Engineer: The target is an AraC family transcriptional regulator from Enterobacteriaceae.

Target sequence: MKISAAKPPTSSPAAWSSLPIATGGQAQQVLRPVARSRESLRLGQLFDYLHQHLAASHTVASLAQRAGMGTRTFLRRFEEATGKTPARWLLEERLLRARQHLTESTMGIDQIAERCGFASAGPLRHHFRQHFALSPLQYRKQFTPSPIAKSSQPRTIDGHSKTGRQEGR

Starting binder sequence: DEEILEDLAWKVLDKLYEEELLPDPFDKKGLKRALKKIERNKKKIMKDFKVSEKTVDKVIKMVKKYLQ

In silico complex, binder last:
Amino acid sequence: MKISAAKPPTSSPAAWSSLPIATGGQAQQVLRPVARSRESLRLGQLFDYLHQHLAASHTVASLAQRAGMGTRTFLRRFEEATGKTPARWLLEERLLRARQHLTESTMGIDQIAERCGFASAGPLRHHFRQHFALSPLQYRKQFTPSPIAKSSQPRTIDGHSKTGRQEGR
Amino acid sequence: DEEILEDLAWKVLDKLYEEELLPDPFDKKGLKRALKKIERNKKKIMKDFKVSEKTVDKVIKMVKKYLQ
């Protein structure tokens, strides 16, 4: 259950005056409360790796190994750094990537799901709606206007341009 | 209706992923593992969600569709 528990780090040194330790005043939602240089660098490298491999299958064990930590230490440090379990973090990153594809490409929803590491369009639609309050199709229609009969105008959100596609971008 | 069934299916999947510490509830490998867990633990799911075995069988069908 600890993976689904999105708790602020309030149970740690911020518990305050009866614990006069060096971390007592740093218990708030400080970005890197315990790891100042080496662990922050390892986690940063892990995040870079994950963004480049979002569609791959990841386990807590494989992530911990890549971060150079035991599983329990990894889970604790990951939640301290992100405020999320690895599963929640990965889901949200995949949804953000899917959102980018909806506006920056003409890929169909099935292709976006595969590219983002979802089993099929069903899981993507379900979680996308839960997270953004819109379906992927609704999101695309709202945020990717089409200047040509149902096709996108040349759109340069990230320097891509396109013409004549029915689904715009 | 089908939307109510889909919401239930995802609640079951979310609970299994939380309890099993499975980091990836959304790819095919994770869903296949979850499906096996549902099939082996129908009675627990019936109890936890207060639903019939027939309803659990419908959830299984829906998760199988996600894998297609």
């Amino acid at each position: 259950m600890k993976i689904s528990a999105a708790k602020p780090p309030t149970s740690s040194p911020a518990a305050w005056s009866s614990l006069p330790i060096a971390t007592g005043g740093q218990a708030q939602q400080v970005l890197r409360p315990v790891a100042r240089s080496r662990e922050s660098l390892r986690l940063g490298q892990l995040f870079d790796y994950l963004h480049q491999h979002l569609a791959a299958s990841h386990t807590v064990a494989s992530l911990a190994q890549r971060a150079g930590m035991g599983t329990r230490t990894f889970l604790r440090r990951f939640e301290e750094a992100t405020g999320k379990t690895p599963a929640r973090w990965l889901l949200e990153e995949r949804l953000l990537r899917a959102r980018q594809h909806l506006t920056e490409s003409t890929m169909g929803i099935d292709q976006i799901a595969e590219r983002c590491g979802f089993a099929s369009a069903g899981p993507l639609r379900h979680h996308f709606r839960q997270h953004f309050a819109l379906s992927p199709l609704q999101y695309r229609k709202q945020f990717t206007p089409s200047p040509i009969a149902k096709s996108s105008q040349p759109r340069t959100i990230d320097g891509h341009s396109k013409t004549g596609r029915q689904e715009g971008r | 209706d089908e939307e109510i069934l889909e919401d239930l299916a995802w609640k079951v999947l979310d609970k299994l992923y939380e309890e099993e510490l499975l980091p990836d509830p959304f790819d095919k490998k994770g869903l296949k593992r979850a499906l096996k867990k549902i099939e082996r633990n129908k009675k627990k799911i019936m109890k936890d969600f207060k639903v019939s075995e027939k309803t659990v069988d419908k959830v299984i069908k829906m998760v199988k569709k996600y894998l297609q």

All structures and outcomes here are computed predictions, not experimental results.

Comment on whether W10E in the binder favours or disfavours binding.

Analyst: It is predicted to disfavour binding. Trp10, in the binder's first helix, rests against the target's Pro123, His126 and His127. With glutamate there, the binder has no reliable placement, probably because a small charged side chain cannot replace that broad ring. The starting design stays.

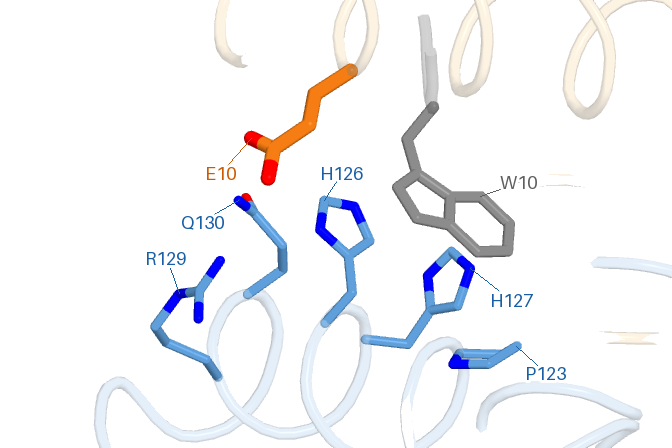
W10E laid onto the earlier pose, with the old side chain gray, the new one orange, and target residues including Pro123, His126 and His127 blue. These views use one predicted model apiece and draw its polar contacts as dashes; a bond that most other predictions lack is treated as absent in the text.

Engineer: Would D14N/P23V leave the binder binding any differently from the starting design?

Analyst: Yes, more strongly, by prediction. In the binder's loop, Val23 keeps proline's contacts with target His58, Thr59 and Val60 and adds Leu63, Pro86 and Ala87. Neighbouring Asp24 gains contact with target Leu90, while position 14 only grazes target His127 either way. Fuller nonpolar packing by valine is a plausible cause, though neither edit is isolated. Both carry forward.

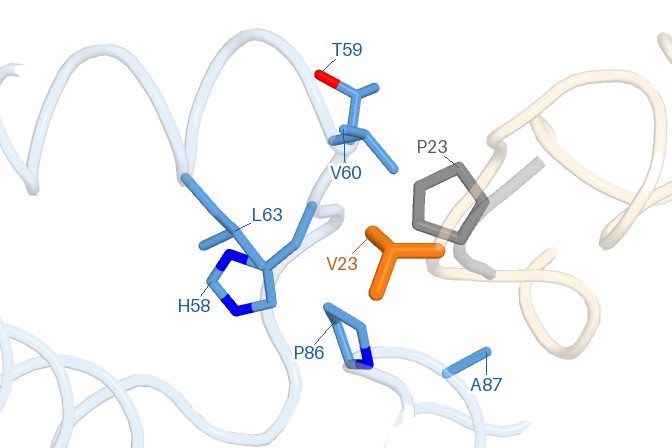
P23V beside target His58, Thr59, Val60, Leu63, Pro86 and Ala87.

Engineer: What happens to binding if we go with V23S/Y66N?

Analyst: Predicted binding gets much weaker, and no dependable bound arrangement emerges. Serine offers little to the nonpolar patch that binder Val23 covers. Asparagine removes the ring of Tyr66, in the binder's third helix, which lies against target Gly122 and Pro123. Either loss could matter, and neither edit is kept.

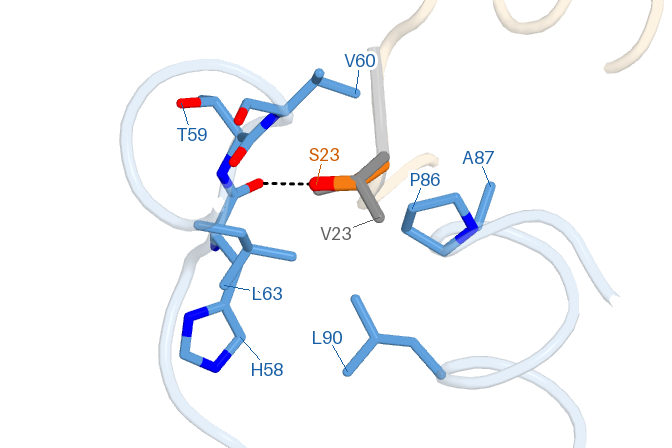
V23S near target Val60, Leu63, Pro86 and Ala87.

Engineer: Tell me whether W10Y/L21Q binds better or worse than the best design so far.

Analyst: Worse, in the prediction, with the binder's position left uncertain. Tyrosine presents a smaller ring than tryptophan to target Pro123, His126 and His127, and polar glutamine replaces a loop leucine that touches target Leu75. Both may cost packing, so I cannot blame one alone. The pair is dropped.

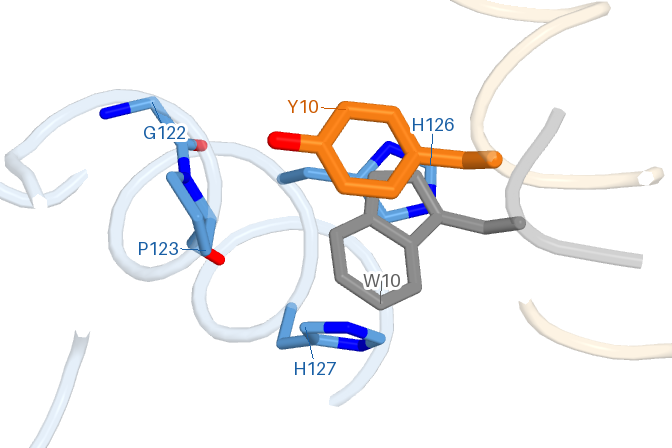
W10Y with target Gly122, Pro123, His126 and His127.

Engineer: Does F26W/D27S favour or disfavour binding?

Analyst: It is predicted to do neither. In the binder's loop, Trp26 retains phenylalanine's contacts with target Leu91, Phe118 and His127 and its backbone hydrogen bond to Ala119, and also reaches Ala87. Ser27 gives up aspartate's hydrogen bond to target Ser57, and binder Asp24 loses contact with target Leu90. Gains and losses may cancel. The best design so far is unchanged.

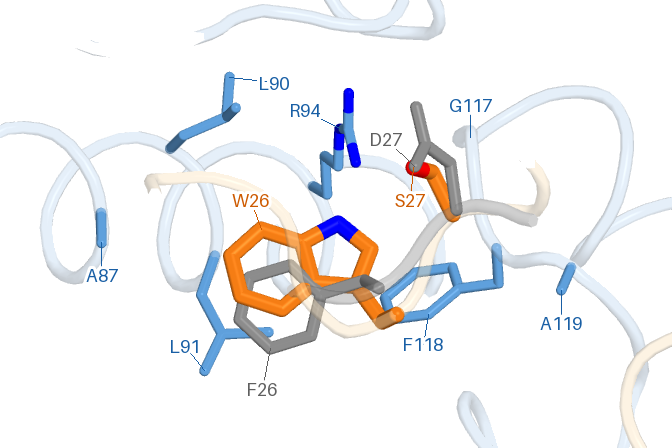
F26W/D27S among target Ala87, Leu91, Phe118 and Ala119.

Engineer: Would E3A/E6K make any difference to binding?

Analyst: Yes, the variant is expected to bind far more weakly, and it finds no convincing position. In the binder's first helix, alanine removes the salt bridge between Glu3 and target Arg129, while lysine reverses the charge of Glu6, which skims target Gly122 and His126. This region may prefer an acidic partner. Both glutamates stay.

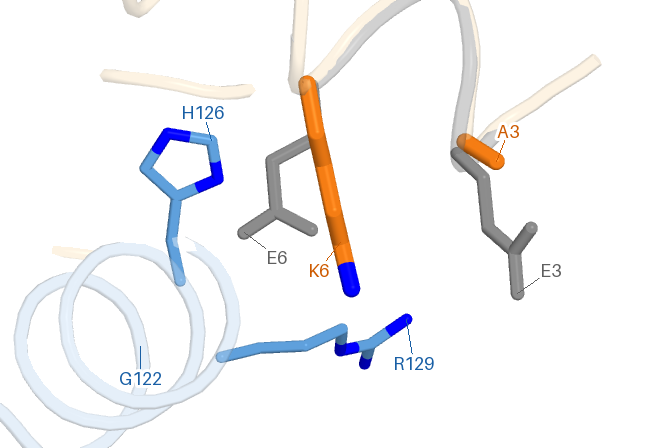
E3A/E6K laid onto the earlier pose, near target Gly122, His126 and Arg129.

Engineer: What happens if we go with W10E now that D14N/P23V is in place?

Analyst: Modelled binding gets much weaker. The binder again loses the ring covering target Pro123, His126 and His127, and again cannot be placed reliably. The extra loop contacts apparently cannot make up for that, so Trp10 stays.

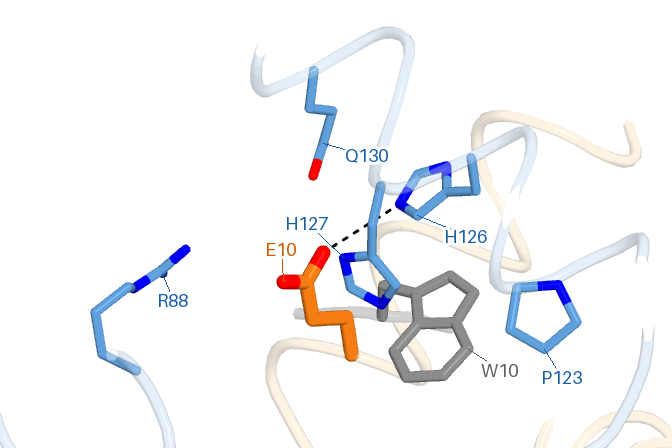
W10E beside target Arg88, Pro123, His126, His127 and Gln130.

Engineer: Tell me whether E6D/D7Q leaves binding better or worse.

Analyst: Worse, as computed. The shorter Asp6 forms a hydrogen bond to target His126, which Glu6 only brushes. Gln7 loses aspartate's faint contacts with target His126 and Gln130, along with its charge. These small changes do not clearly explain the decline, but they show that a new hydrogen bond guarantees nothing. Neither edit carries forward.

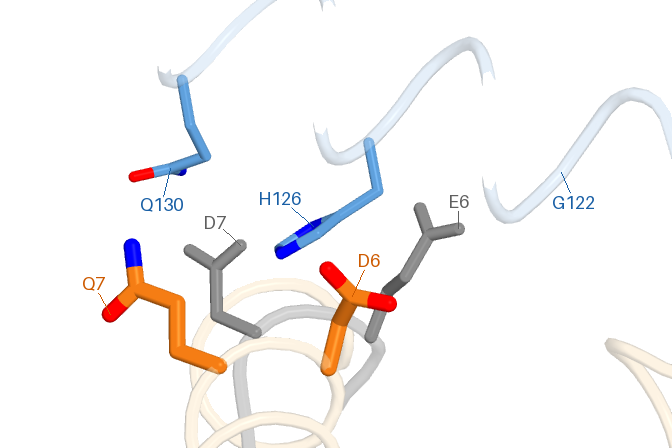
E6D/D7Q next to target Gly122, His126 and Gln130.

Engineer: Comment on whether N14E/Y66W favours or disfavours binding.

Analyst: It disfavours predicted binding. Binder Trp66 keeps the backbone hydrogen bond to target Ser120 and the contact with Pro123, but loses Gly122. Glu14, like asparagine, hardly meets target His127, and binder Asp27 gains some packing against target Ser57. A poorer ring fit or the added charge could be responsible. The variant is set aside.

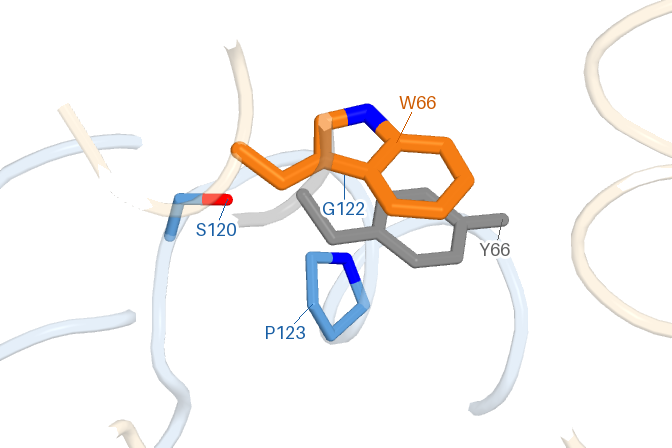
Y66W against target Ser120, Gly122 and Pro123.

Engineer: Would D7N/N14F bind any differently from the best design so far?

Analyst: Yes, more strongly, according to the prediction. Where binder Asn14 only grazes target His127, Phe14 settles against both His127 and Ala87, giving the first helix another aromatic contact one turn from Trp10. Asn7 stays as marginal as aspartate beside target His126 and Gln130. The contacts suggest the new ring helps, though losing the charge at position 7 may also count. Both edits are kept.

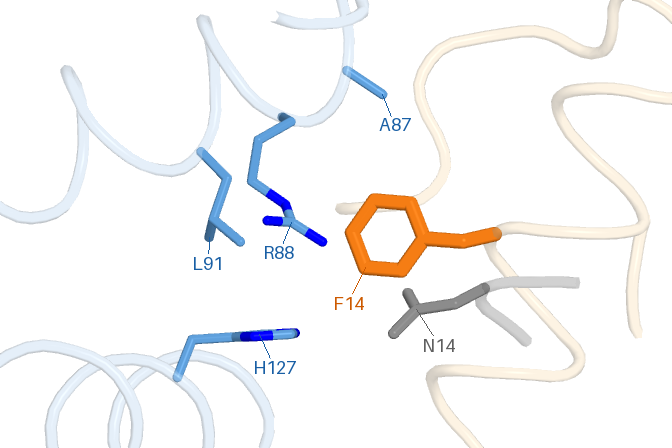
N14F among target Ala87, Arg88, Leu91 and His127.

Engineer: What happens to binding with F14K/V23P?

Analyst: It is predicted to get much weaker, with no trustworthy bound structure. Lysine puts a flexible, charged chain where binder Phe14 meets target Ala87 and His127. Proline restores the starting residue in place of Val23, which in this design contacts target Thr59. Lost nonpolar packing and a changed loop shape could both contribute. Phe14 and Val23 stay.

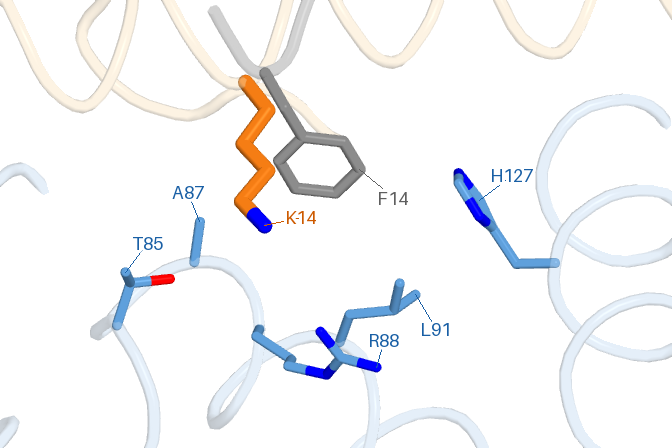
F14K near target Ala87, Arg88, Leu91 and His127.

Engineer: Is E3G/P25R better or worse than the best design so far?

Analyst: Worse, by prediction. Binder Glu3 now only skims target Gln130, and glycine makes no lasting contact. Arg25, like the loop proline, just brushes target Ala87, while binder Val23 gains target Val60 and Leu90. The contacts do not explain the loss. Adding glycine to a helix and removing proline from a loop may loosen the binder. Neither is kept.

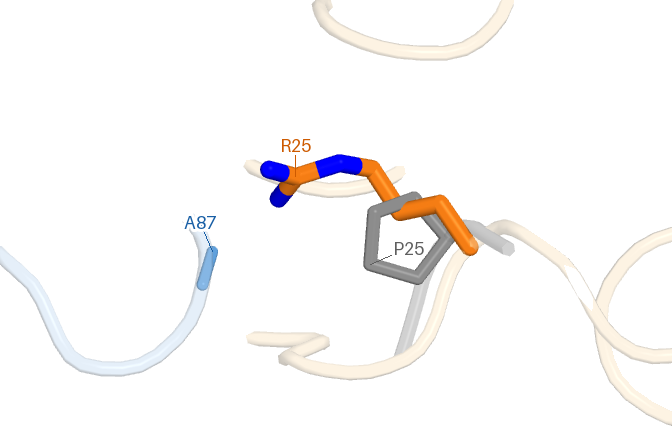
P25R beside target Ala87.

Engineer: Comment on whether E6I/E18I favours or disfavours binding.

Analyst: It strongly disfavours modelled binding, and the binder's placement becomes uncertain. Its Glu6 now lies against target His126, and its Glu18 lightly touches target Thr85. Two branched nonpolar residues take two negative charges off the first helix, which may suit these edge positions poorly. The pair is dropped.

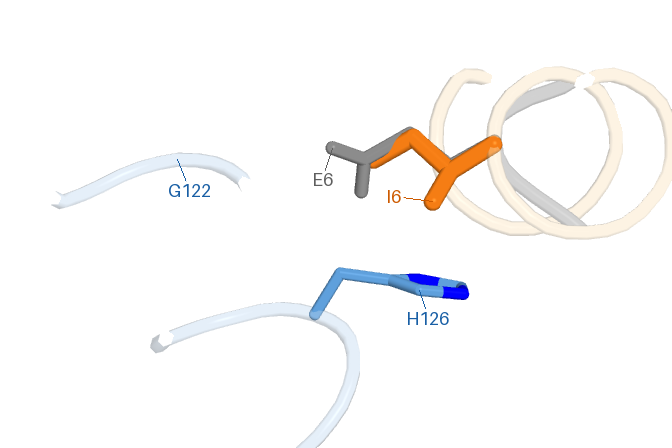
E6I laid onto the earlier pose, beside target Gly122 and His126.

Engineer: Would E6L alone leave the binder binding any differently?

Analyst: Yes, far more weakly, as predicted. Leu6 still rests on target His126. Binder Phe14 even gains target Leu91, and binder Leu21 and Val23 both gain target Val60, so the contacts do not account for it. Since this is a single edit, I infer that glutamate's charge or polarity matters here. Glu6 stays.

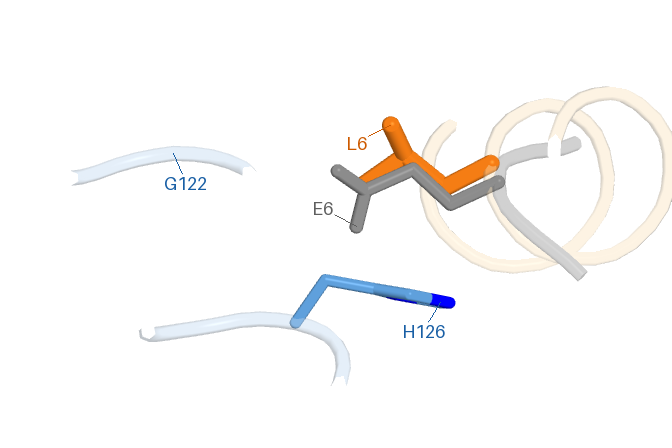
E6L with target Gly122 and His126.

Engineer: What happens to binding if we go with F26H/D27N?

Analyst: Nothing really; the prediction is roughly unchanged. Binder His26 preserves the packing with target Leu91 and Phe118 and the backbone bond to Ala119, and adds a hydrogen bond to Arg94. Asn27 loses the hydrogen bond to target Ser57, but binder Asp24 picks one up. Position 26 seems to tolerate different rings, at least in these pairings. The variant is not adopted.

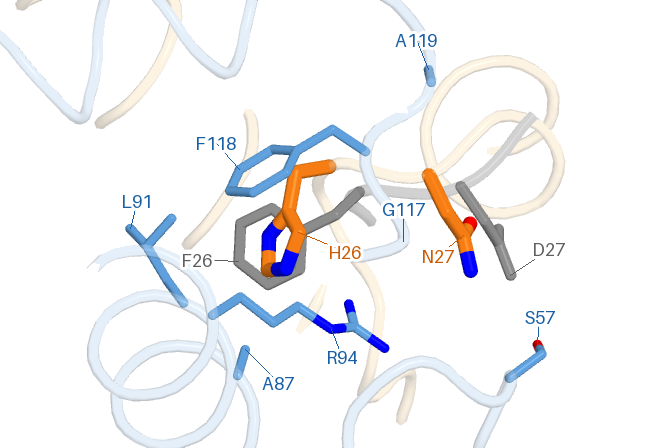
F26H/D27N among target Ser57, Leu91, Arg94, Phe118 and Ala119.

Engineer: Tell me whether P25A leaves binding better or worse.

Analyst: Neither; computed binding looks about equal. Alanine gives up proline's slight touch on target Ala87, while binder Val23 gains target Val60 and Leu63. The proline ring therefore seems dispensable, which weakens the idea that its loss explains E3G/P25R. With no gain, Pro25 remains.

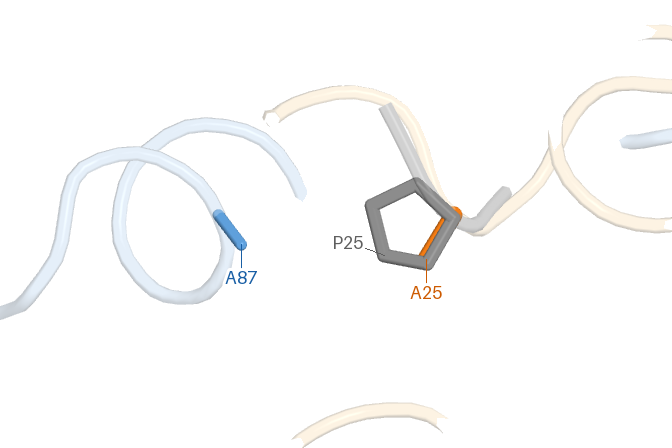
P25A next to target Ala87.

Engineer: Does E6D/E18Q favour or disfavour binding?

Analyst: It is expected to disfavour it. Binder Asp6 keeps contact with target His126 and adds a hydrogen bond, but Gln18 loses the faint contact with target Thr85, and binder Tyr66 comes away from target Gly122. Both variants containing Asp6 fare worse, suggesting that glutamate's length matters too, although each carries a second edit. Neither edit is retained.

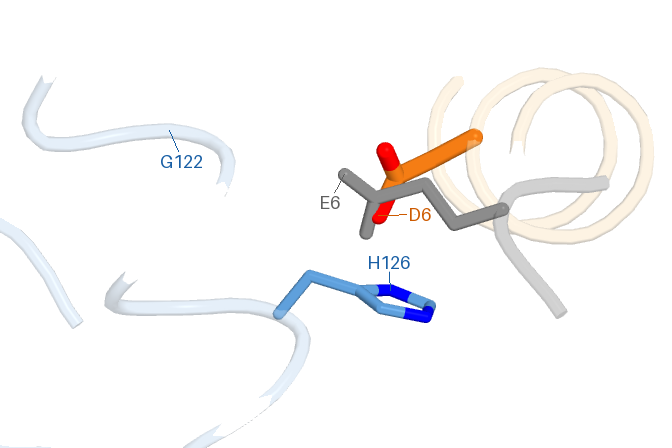
E6D near target Gly122 and His126.

Engineer: Would Y66W by itself change binding?

Analyst: Yes, it is predicted to weaken it. As before, binder Trp66 holds the backbone hydrogen bond to target Ser120 and touches Pro123, but loses Gly122. This time the edit is isolated, and the likely reading is that the larger ring fits this glycine and proline surface less well. Tyr66 stays.

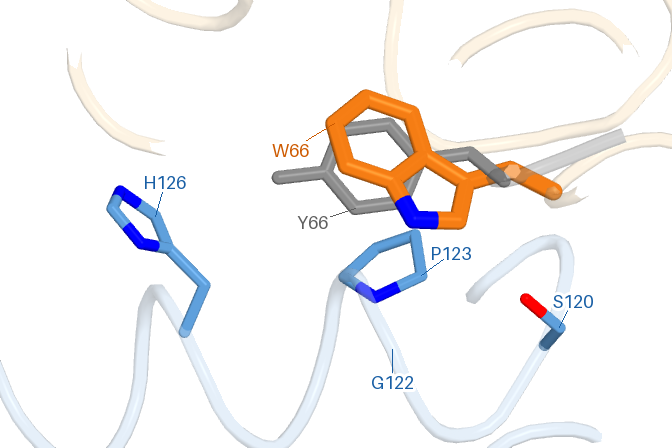
Y66W beside target Ser120, Gly122, Pro123 and His126.

Engineer: What happens to binding if we go with D27S alone?

Analyst: Predicted binding improves greatly, and the edit is kept. Binder Ser27 trades aspartate's hydrogen bond to target Ser57 for light contacts with Gly117, Phe118 and Ala119, and binder Leu21 gains target Val60. Those changes hardly explain so large a gain. A small neutral residue may let the loop settle better, but F26W/D27S makes no difference in an earlier design, so the benefit seems to depend on the surrounding residues.

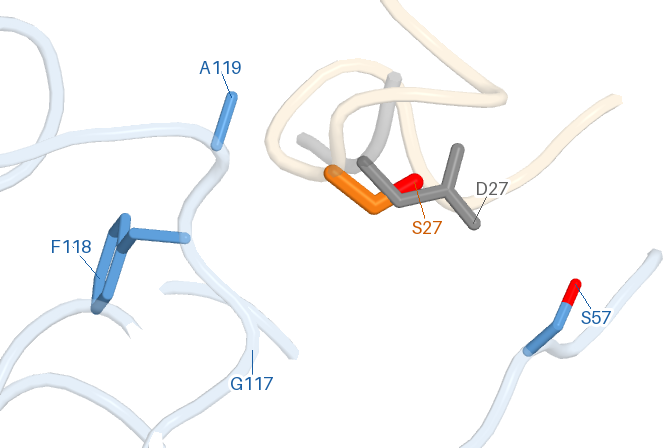
D27S with target Ser57, Gly117, Phe118 and Ala119.

Engineer: Which design is best overall?

Analyst: The one carrying D7N/D14F/P23V/D27S relative to the start. It is predicted to bind far better than the starting design, and its interface is modelled with confidence.

Final binder sequence: DEEILENLAWKVLFKLYEEELLVDPFSKKGLKRALKKIERNKKKIMKDFKVSEKTVDKVIKMVKKYLQ

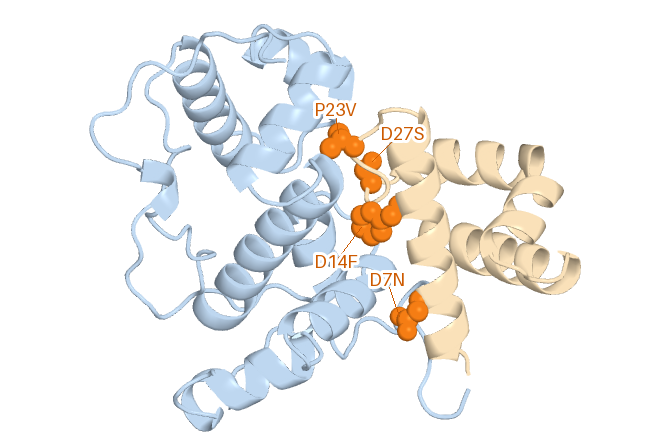
The whole final complex, with the target pale blue, the binder pale orange and the side chains that differ from the start as orange spheres.

Engineer: What does this target want from a binder?

Analyst: On the binder's helices, the predictions favour aromatic rings of particular sizes. Trp10 covers target Pro123, His126 and His127, Phe14 meets target Ala87, Arg88 and His127, and Tyr66 fits target Gly122 and Pro123. Beside target His126, they favour glutamate at binder position 6.

In the binder's loop, they favour nonpolar Leu21 and Val23 around target Val60, and a ring at position 26 against target Leu91 and Phe118, with its backbone bonded to Ala119. Serine suits position 27 in this setting, and position 25 tolerates alanine. Binder Asp24 forms a salt bridge with target Arg94, and Lys28 and Leu31 in the second helix rest on target Ala119, though no variant tests those three.

The predictions argue most directly against glutamate at binder position 10, leucine at 6 and tryptophan at 66. Paired edits also caution against polar or charged replacements at 14, 21 and 23, and against stripping glutamates from the first helix. Added contacts alone are a poor guide, since several variants gain them while predicted binding falls.